Reading an antibody interface with a DUF2249 protein

The target is a DUF2249 domain-containing protein from a Vulcanimicrobiota bacterium, possibly just one domain of it: MDNQKRIVRLDNRGLAPPEPMMRILTTIEDFDRDTILVANMDREPIFLFAELHDRGFAYSCDPEIGGGYLLKVYRE

The starting binder is an antibody Fv: VH: EVQLVQSGAEVKKPGESLKISCRGSGYDIAAYWLGWVRQMPGKGLEWMGIIFTFFDIKRYSPSFQGQVTISADKSINTAYLQWSSLKASDTAMYYCARVDEYSGRSPDDPDYWGQGTLVTVSS VL: DIQMTQSPSSLSASVGDRVTITCRASQSIRKYLNWYQQKPGKTPKLLIYAADNLQSGVPSRFSGSGSGTDFTLTISSLQPEDFATYYCQQIPVNGQISFGQGTKVEIK

The two are predicted to dock like this:
């Protein structure tokens, strides 16, 4: 049962490059398999996705009602 | 004002080493993706690789992996492309460019390219 | 590895003609495709990003369409200054950036 995962939240809305990517990569660096990042994003960070995969992370990035995206990142 | 200024044209012989530069001004190149593009005479554009220096991330196109080195020195805001041993087939124009990391570009984000560095390798 | 194939490799057209250039990806790249223009001796210029968004400062006669594997750049009424080579470029879907081989547009 993975119901007890630790949630780390970031609000990256309104931030300019490079801050959203810097904050994501810095935050997930020490994640274990029981930790999930949930980040609010203004735009879909497509260059990040290949890097997440190379570092052993899975992700989803879904549009939100009202605009923006919800990014989730966790170890596979 | 964002600019990318590349080093001057080079005339080299096969087997020589070479390091060409791309100096950023008006922004910190370490905090943005920067790419290198080759254009051989009369040919199309080819991506060589990209770098995100803040996290020391480098990603090469498969045909360039092991053929060149992409690097940067953030203390002088400069990116580099280098060869350990040039070949005649390395004769080309080389561009650096700032790469937009998002699928939806801001309307105010212009396209930023260096002016190009012509490298000629001949006997 | 994603291969980008442009068609045609060259074309000649008259001022005022509608010009269509296609780009095909070897696997789906969703809408992650740009179009560039390059004139002789100049750096490439971004025209269209994310398949169908016109870059600021680009004339409205340029438009892009498509998603998945098949993409189109259209010039609705060709002008003398549109003599150039056009490239599609996929944005990294699988960590790869690549260009199509280019389409040279010549004015009759």
């Amino acid at each position: 049962m993975d119901n007890q995962k630790r949630i780390v939240r970031l609000d990256n809305r309104g931030l300019a490059p490079p801050e959203p990517m810097m904050r994501i990569l810095t935050t997930i660096e020490d994640f274990d398999r029981d930790t999930i990042l949930v980040a609010n994003m203004d735009r879909e960070p497509i260059f990040l996705f290949a890097e997440l995969h190379d570092r052993g992370f899975a992700y989803s990035c879904d549009p939100e009602i009202g605009g923006g995206y919800l990014l989730k990142v966790y170890r596979e | 004002e964002v600019q990318l200024v590349q080093s001057g044209a080079e005339v080299k012989k096969p087997g020589e080493s070479l390091k060409i530069s791309c100096r950023g001004s008006g922004y910190d190149i370490a905090a943005y993706w920067l790419g290198w593009v080759r254009q051989m005479p009369g040919k199309g554009l080819e991506w060589m690789g990209i770098i995100f220096t803040f996290f020391d991330i480098k990603r090469y196109s498969p045909s360039f992996q092991g053929q060149v080195t992409i690097s940067a020195d953030k203390s002088i805001n400069t990116a580099y492309l280098q060869w350990s041993s040039l070949k005649a087939s390395d004769t080309a124009m080389y561009y650096c460019a700032r790469v937009d990391e998002y699928s939806g570009r801001s309307p105010d984000d212009p396209d930023y390219w260096g002016q190009g560095t012509l490298v000629t390798v001949s006997s | 590895d994603i291969q980008m194939t442009q068609s045609p490799s060259s074309l000649s057209a008259s001022v005022g003609d509608r010009v269509t250039i296609t780009c095909r990806a070897s696997q789906s790249i969703r809408k992650y495709l740009n179009w560039y223009q390059q004139k002789p001796g100049k750096t490439p210029k971004l025209l269209i990003y994310a398949a169908d968004n016109l870059q600021s400062g680009v004339p409205s006669r340029f438009s892009g369409s498509g998603s998945g594997t098949d993409f189109t750049l259209t010039i609705s009424s060709l002008q003398p200054e549109d003599f150039a080579t056009y490239y599609c470029q996929q944005i990294p879907v699988n960590g790869q950036i690549s260009f199509g081989q280019g389409t040279k547009v010549e004015i009759k």

The site combines helical residues, including M21, M22, L25, I46, F47, F49, A50, E51 and D54, with loop residues P17, P18, R43, E44 and P45. Binder residues carry H: for the heavy chain or L: for the light chain, and unprefixed residues belong to the target. Numbering runs sequentially along each chain. All structures and binding effects here are computed, not measured.

The first candidate combines H:A31V, H:D100F, H:S103T and H:D109Y. H:A31 rests against P18, H:D100 grazes F47, H:S103 touches I46 and shares a backbone hydrogen bond with E44, and H:D109 forms a salt bridge with R43. Is affinity likely to rise or fall?

Result: It is predicted to fall sharply. No reliable bound arrangement emerges, so the contacts cannot identify a culprit.

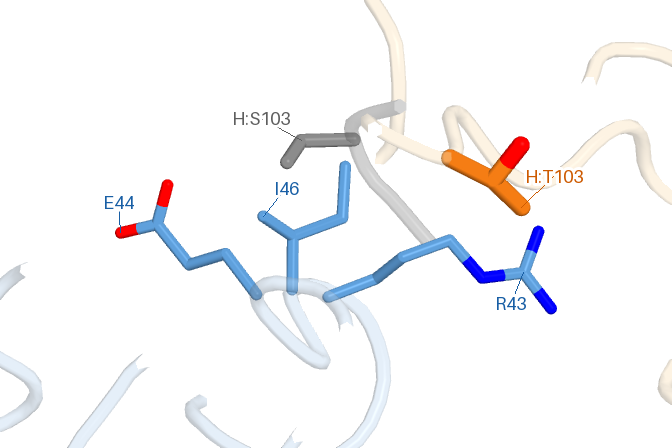
H:S103T near R43, E44 and I46, overlaid on the earlier pose, with the old side chain gray, the new one orange and target residues blue. The close-ups each come from a single predicted structure, whose polar contacts are dashed; the discussion ignores those that don't recur across predictions.

Next come H:Y32P, H:R105Y and H:D109Y. H:Y32 lies against P17, H:R105 brushes R43, and H:D109 pairs with that arginine. Would these substitutions disrupt binding?

Result: Yes, predicted binding weakens. H:P32 meets P18, H:Y105 makes no lasting contact, and H:Y109 reaches P17 and hydrogen-bonds to its backbone. The salt bridge goes, as do the backbone bonds from H:E101 to F47 and H:S103 to E44. The new contacts probably cannot repay those losses.

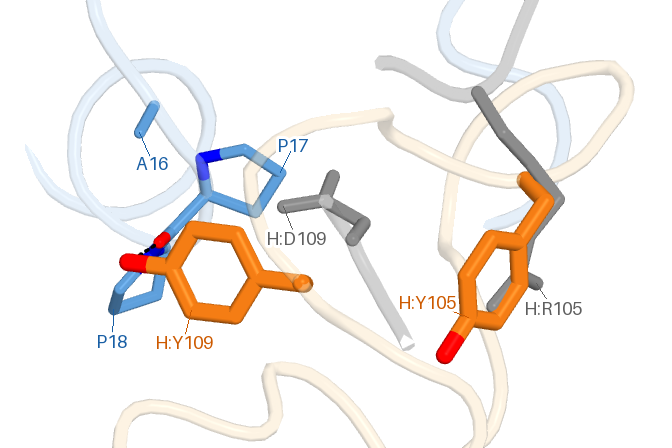
H:D109Y and H:R105Y near A16, P17 and P18, with the old binder overlaid on the new pose.

Consider H:F52G, H:Y102D and L:Y32L. H:F52 contacts M21, H:Y102 covers R43 and P45, and L:Y32 touches I46 while hydrogen-bonding to E44. Does this candidate gain or lose affinity against the running best?

Result: It loses predicted affinity. H:D102 gains a salt bridge with R43 but leaves P45, H:G52 loses touch with the target, and L:L32 keeps only I46. One new charge pair may be poor compensation for three aromatic rings.

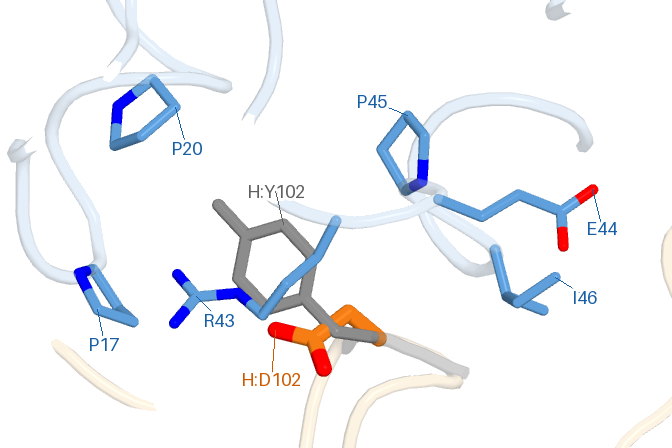
H:Y102D with R43, E44, P45 and nearby target residues.

H:W33 in CDR-H1 sits against M21 and F47. Could H:W33F give a tighter hold?

Result: No, the modelled hold is looser. Phenylalanine reaches the same partners, but L:I91 loses I46. The smaller ring may fill this space less well in the present surroundings.

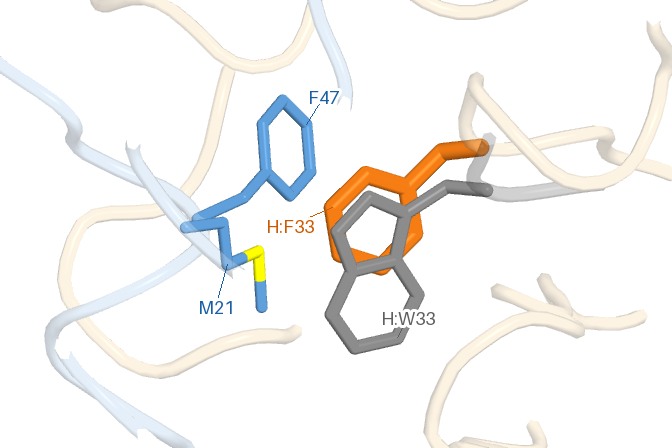
H:W33F beside M21 and F47.

Now take H:F52D, H:F55M, H:G104E and L:Y32S. H:F52 meets M21, H:F55 meets M22 and L25, H:G104 skims R43, and L:Y32 engages E44 and I46. Would the set hurt the binder's grip?

Result: Yes, the predicted grip is far weaker, and the binder finds no dependable pose. Removing rings and placing a charge beside the methionines could both be costly, but the effects cannot be separated.

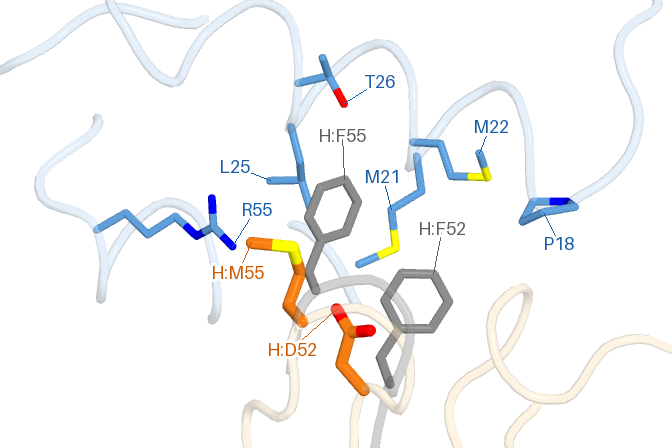
H:F55M and H:F52D near P18, M21, M22 and L25, overlaid on the earlier pose.

Another candidate carries H:S103M, H:S106R and L:V93P. H:S103 contacts E44 and I46, H:S106 only grazes R43, and L:V93 has no regular partner. Is this a gain or a loss?

Result: A predicted gain, and all three substitutions enter the running best. L:P93 lies against F49 and makes a backbone hydrogen bond with A50. H:M103 keeps the E44 backbone bond and offers I46 a larger nonpolar side chain, while H:R106 stays marginal. These changes plausibly outweigh losing the H:D109 salt bridge and the contact of L:P92 with F47, though no single substitution can take credit.

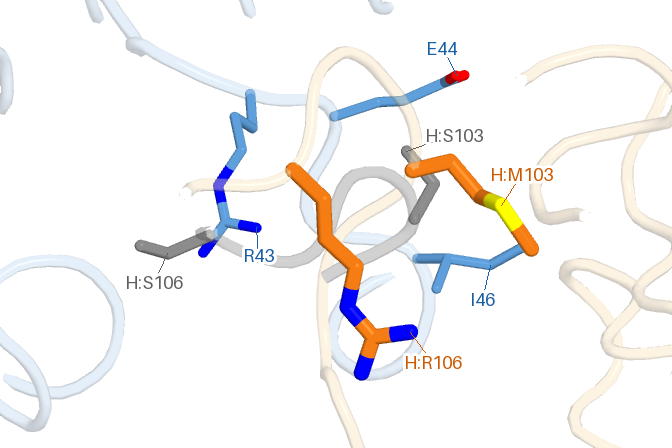
H:S103M and H:S106R near R43, E44 and I46.

In CDR-H3, H:E101 leans on F47 and forms backbone hydrogen bonds with I46 and F47. Is H:E101Y likely to gain or lose affinity?

Result: It is likely to lose affinity. Tyrosine touches only P45, and the backbone bonds vanish. Its bulk probably displaces the loop, showing how a side chain can affect bonds made by the main chain.

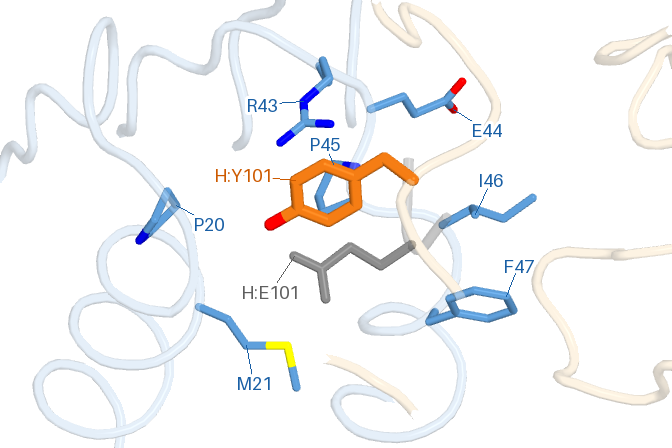
H:E101Y near P45, I46 and F47.

Turn to L:R30S, L:Y32F and L:I97V. L:R30 now just brushes E44, L:Y32 hydrogen-bonds to E44 and touches I46, and L:I97 contacts F47. Would these disrupt binding?

Result: Yes, computed binding is weaker. L:V97 retains F47, but L:S30 and L:F32 both leave E44, the latter keeping I46. H:D109 regains R43, while H:R106 comes close to that like charge. The missing tyrosine hydroxyl is a plausible contributor.

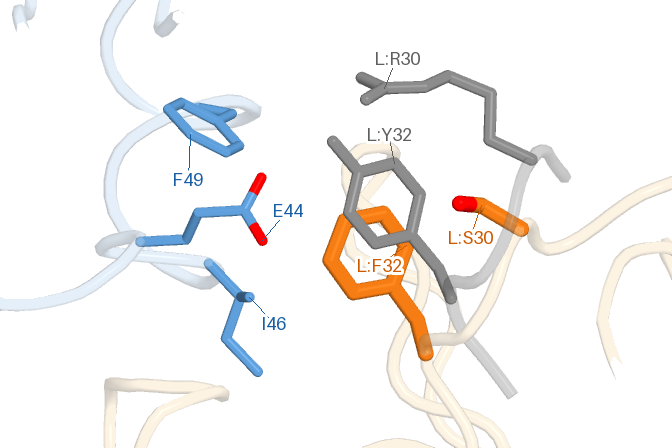
L:Y32F and L:R30S near E44, I46 and F49.

The heavy chain's own tyrosine, H:Y32, rests against P17. Does H:Y32S gain or lose affinity?

Result: It loses affinity in the prediction. Serine no longer holds P17. Aromatic faces pair well with proline rings, and a small polar group probably cannot replace that surface.

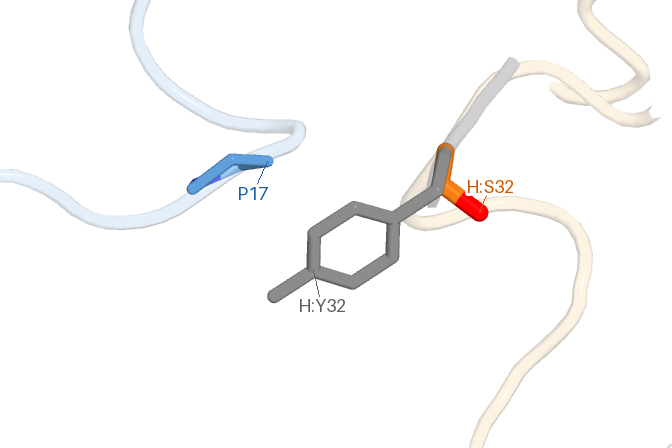
H:Y32S beside P17.

Here the substitutions are H:Y32E, H:I57L and L:Y32K, at positions facing P17, E51, and E44 with I46, respectively. Could they tighten the hold?

Result: No, the expected hold is much looser. Each position keeps its partners, and L:K32 even forms a salt bridge with E44. However, H:A31 loses P18, H:M103 loses its E44 backbone bond, and L:P93 leaves F49. The fit seems disturbed across the site.

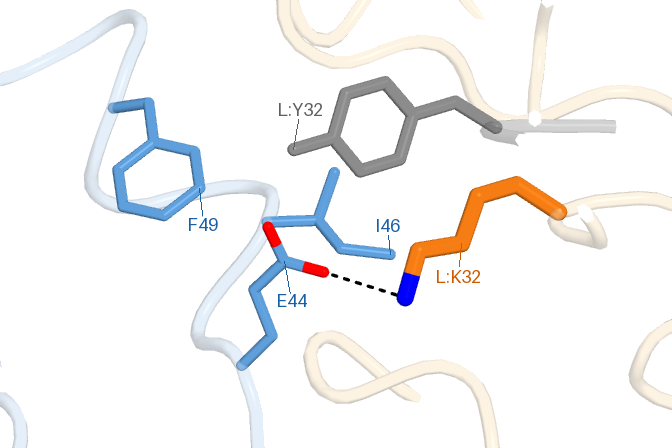
L:Y32K near E44, I46 and F49.

H:I57 in CDR-H2 lies against E51. Would H:I57T alone hurt the grip?

Result: Yes, predicted binding weakens greatly. Threonine keeps the contact and adds a hydrogen bond to E51, so the contacts do not explain the drop. Since leucine also appeared in a much weaker candidate, isoleucine's particular shape and nonpolar bulk may matter.

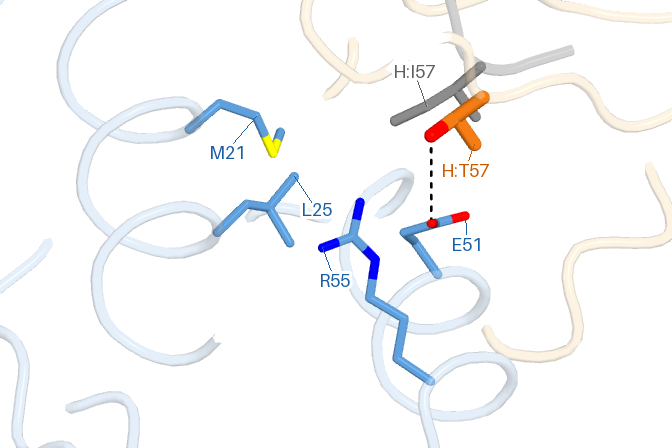
H:I57T with M21, L25, E51 and R55.

Consider H:F55H, H:D100Y and L:Y32F. H:F55 covers M22 and L25, H:D100 now forms a salt bridge with R43, and L:Y32 engages E44 and I46. Do they add up to a gain or a loss?

Result: A large predicted loss, with no trustworthy pose. Histidine may be too polar for the M22 and L25 patch, but the other substitutions remove polar interactions and could equally be responsible.

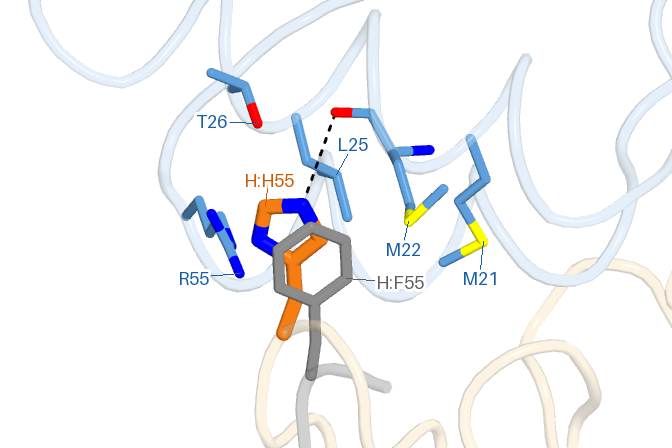
H:F55H near M21, M22 and L25.

H:F52 in CDR-H2 still contacts M21. Is H:F52Q likely to gain or lose affinity?

Result: It is likely to gain affinity, and it joins the running best. Glutamine only skims P18, but H:F55 spreads onto P18 and M21, and H:E101 reaches P17, while H:R59 leaves A50. Removing one ring may let its neighbor settle better. H:F55 spread similarly with H:F52G, in a weaker candidate whose other substitutions may have masked a benefit.

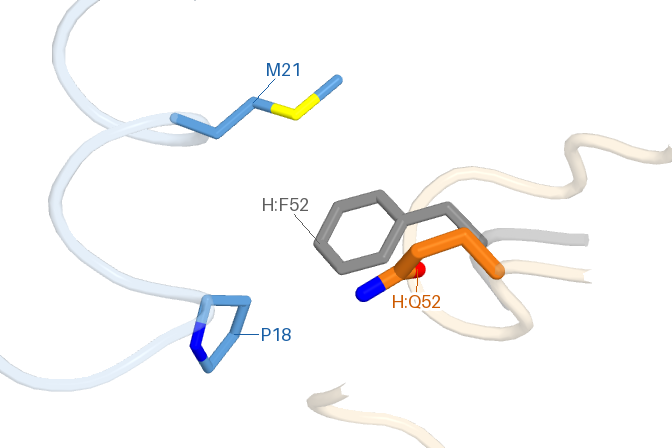
H:F52Q near P18 and M21.

Now combine H:W33F, H:T53P, H:D100S and L:N94S. H:W33 meets M21 and F47, H:T53 has no regular partner, H:D100 pairs with R43, and L:N94 grazes A50. Would this disrupt binding?

Result: No, predicted binding improves, and all four are carried forward. H:F33 keeps both partners, H:P53 stays off the target, H:S100 trades its salt bridge for a faint touch on F47, and L:S94 still grazes A50. H:E101 loses P17. The contacts offer no clear explanation, though proline might stiffen CDR-H2. H:W33F was unfavorable alone earlier, so either its surroundings now suit it or its companions outweigh it.

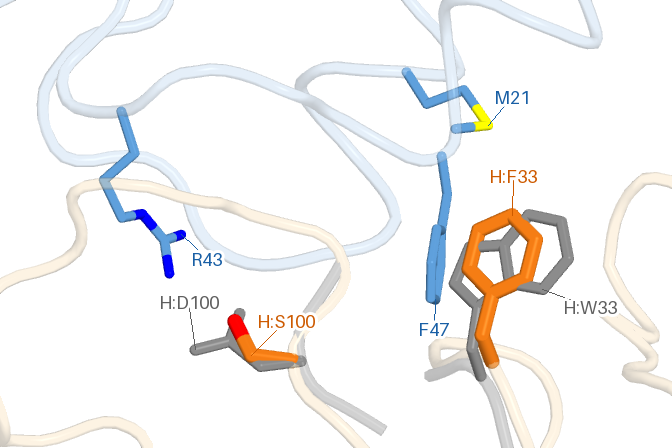
H:W33F and H:D100S near M21, R43 and F47.

H:G104 in CDR-H3 now has no persistent target contact. Does H:G104S gain or lose affinity?

Result: Neither, as predicted affinity is about level, and the glycine stays. The serine adds a hydrogen bond with R43 involving backbone, while L:I91 loses F47. The two changes may offset each other.

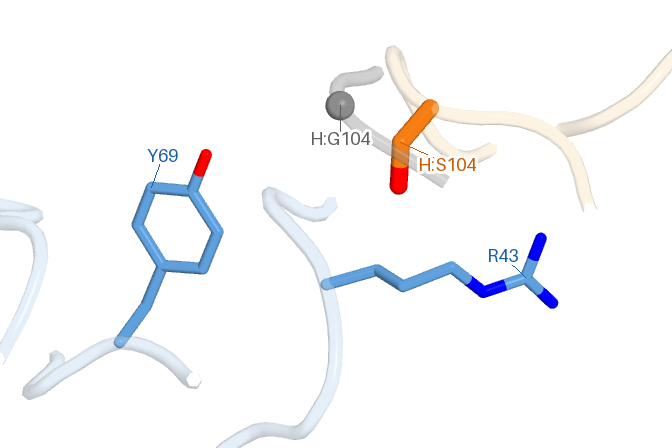
H:G104S near R43 and Y69.

Take H:G104S together with H:V99T and H:D111E. H:V99 rests against F47, while H:G104 and H:D111 have no lasting partners. Could this set give a tighter hold?

Result: No, the modelled hold stays similar, and the running best is unchanged. H:T99 merely brushes F47, H:S104 touches R43, and H:E111 stays clear of the target. These modest shifts appear tolerated or mutually offsetting.

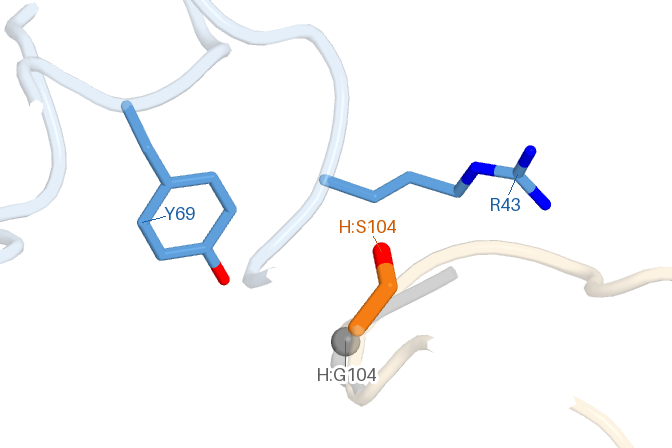
H:G104S, as part of this combination, near R43 and Y69.

The overall best carries H:W33F, H:F52Q, H:T53P, H:D100S, H:S103M, H:S106R, L:V93P and L:N94S. It has a confidently modelled interface and is predicted to bind far better than the starting design.

Its sequence is: VH: EVQLVQSGAEVKKPGESLKISCRGSGYDIAAYFLGWVRQMPGKGLEWMGIIQPFFDIKRYSPSFQGQVTISADKSINTAYLQWSSLKASDTAMYYCARVSEYMGRRPDDPDYWGQGTLVTVSS VL: DIQMTQSPSSLSASVGDRVTITCRASQSIRKYLNWYQQKPGKTPKLLIYAADNLQSGVPSRFSGSGSGTDFTLTISSLQPEDFATYYCQQIPPSGQISFGQGTKVEIK

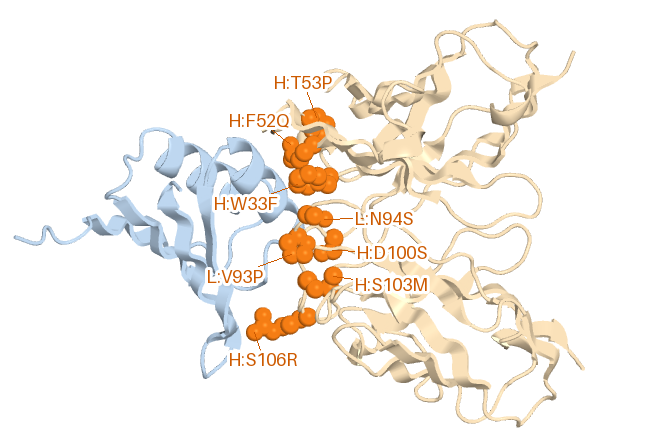
The final complex, with the target pale blue, the binder pale orange and side chains that differ from the start as orange spheres.

The predictions favor a binder that surrounds I46 and F47 with nonpolar side chains, here H:F33, H:I50, H:V99, H:M103, L:I91, L:P93 and L:I97. They also favor backbone hydrogen bonds from H:E101 to I46 and F47, from H:M103 to E44, and from L:P93 to A50.

Aromatic rings suit the prolines and methionines, with H:Y32 on P17, H:Y102 on P45, and H:F54 and H:F55 over the patch of P18, M21, M22 and L25. Beside those phenylalanines, H:52 does better as glutamine than as another ring. At the charged edges, the favored design keeps H:I57 against E51, H:R59 paired with E51 and D54, H:D109 paired with R43, and L:Y32 hydrogen-bonded to E44. Every candidate replacing L:Y32 fares worse, though none changes it alone.

The predictions argue against a bulky ring at H:101, serine at H:32 and threonine at H:57. They also caution against giving up a close fit for an extra hydrogen bond or salt bridge, since such additions repeatedly appear without any computed gain.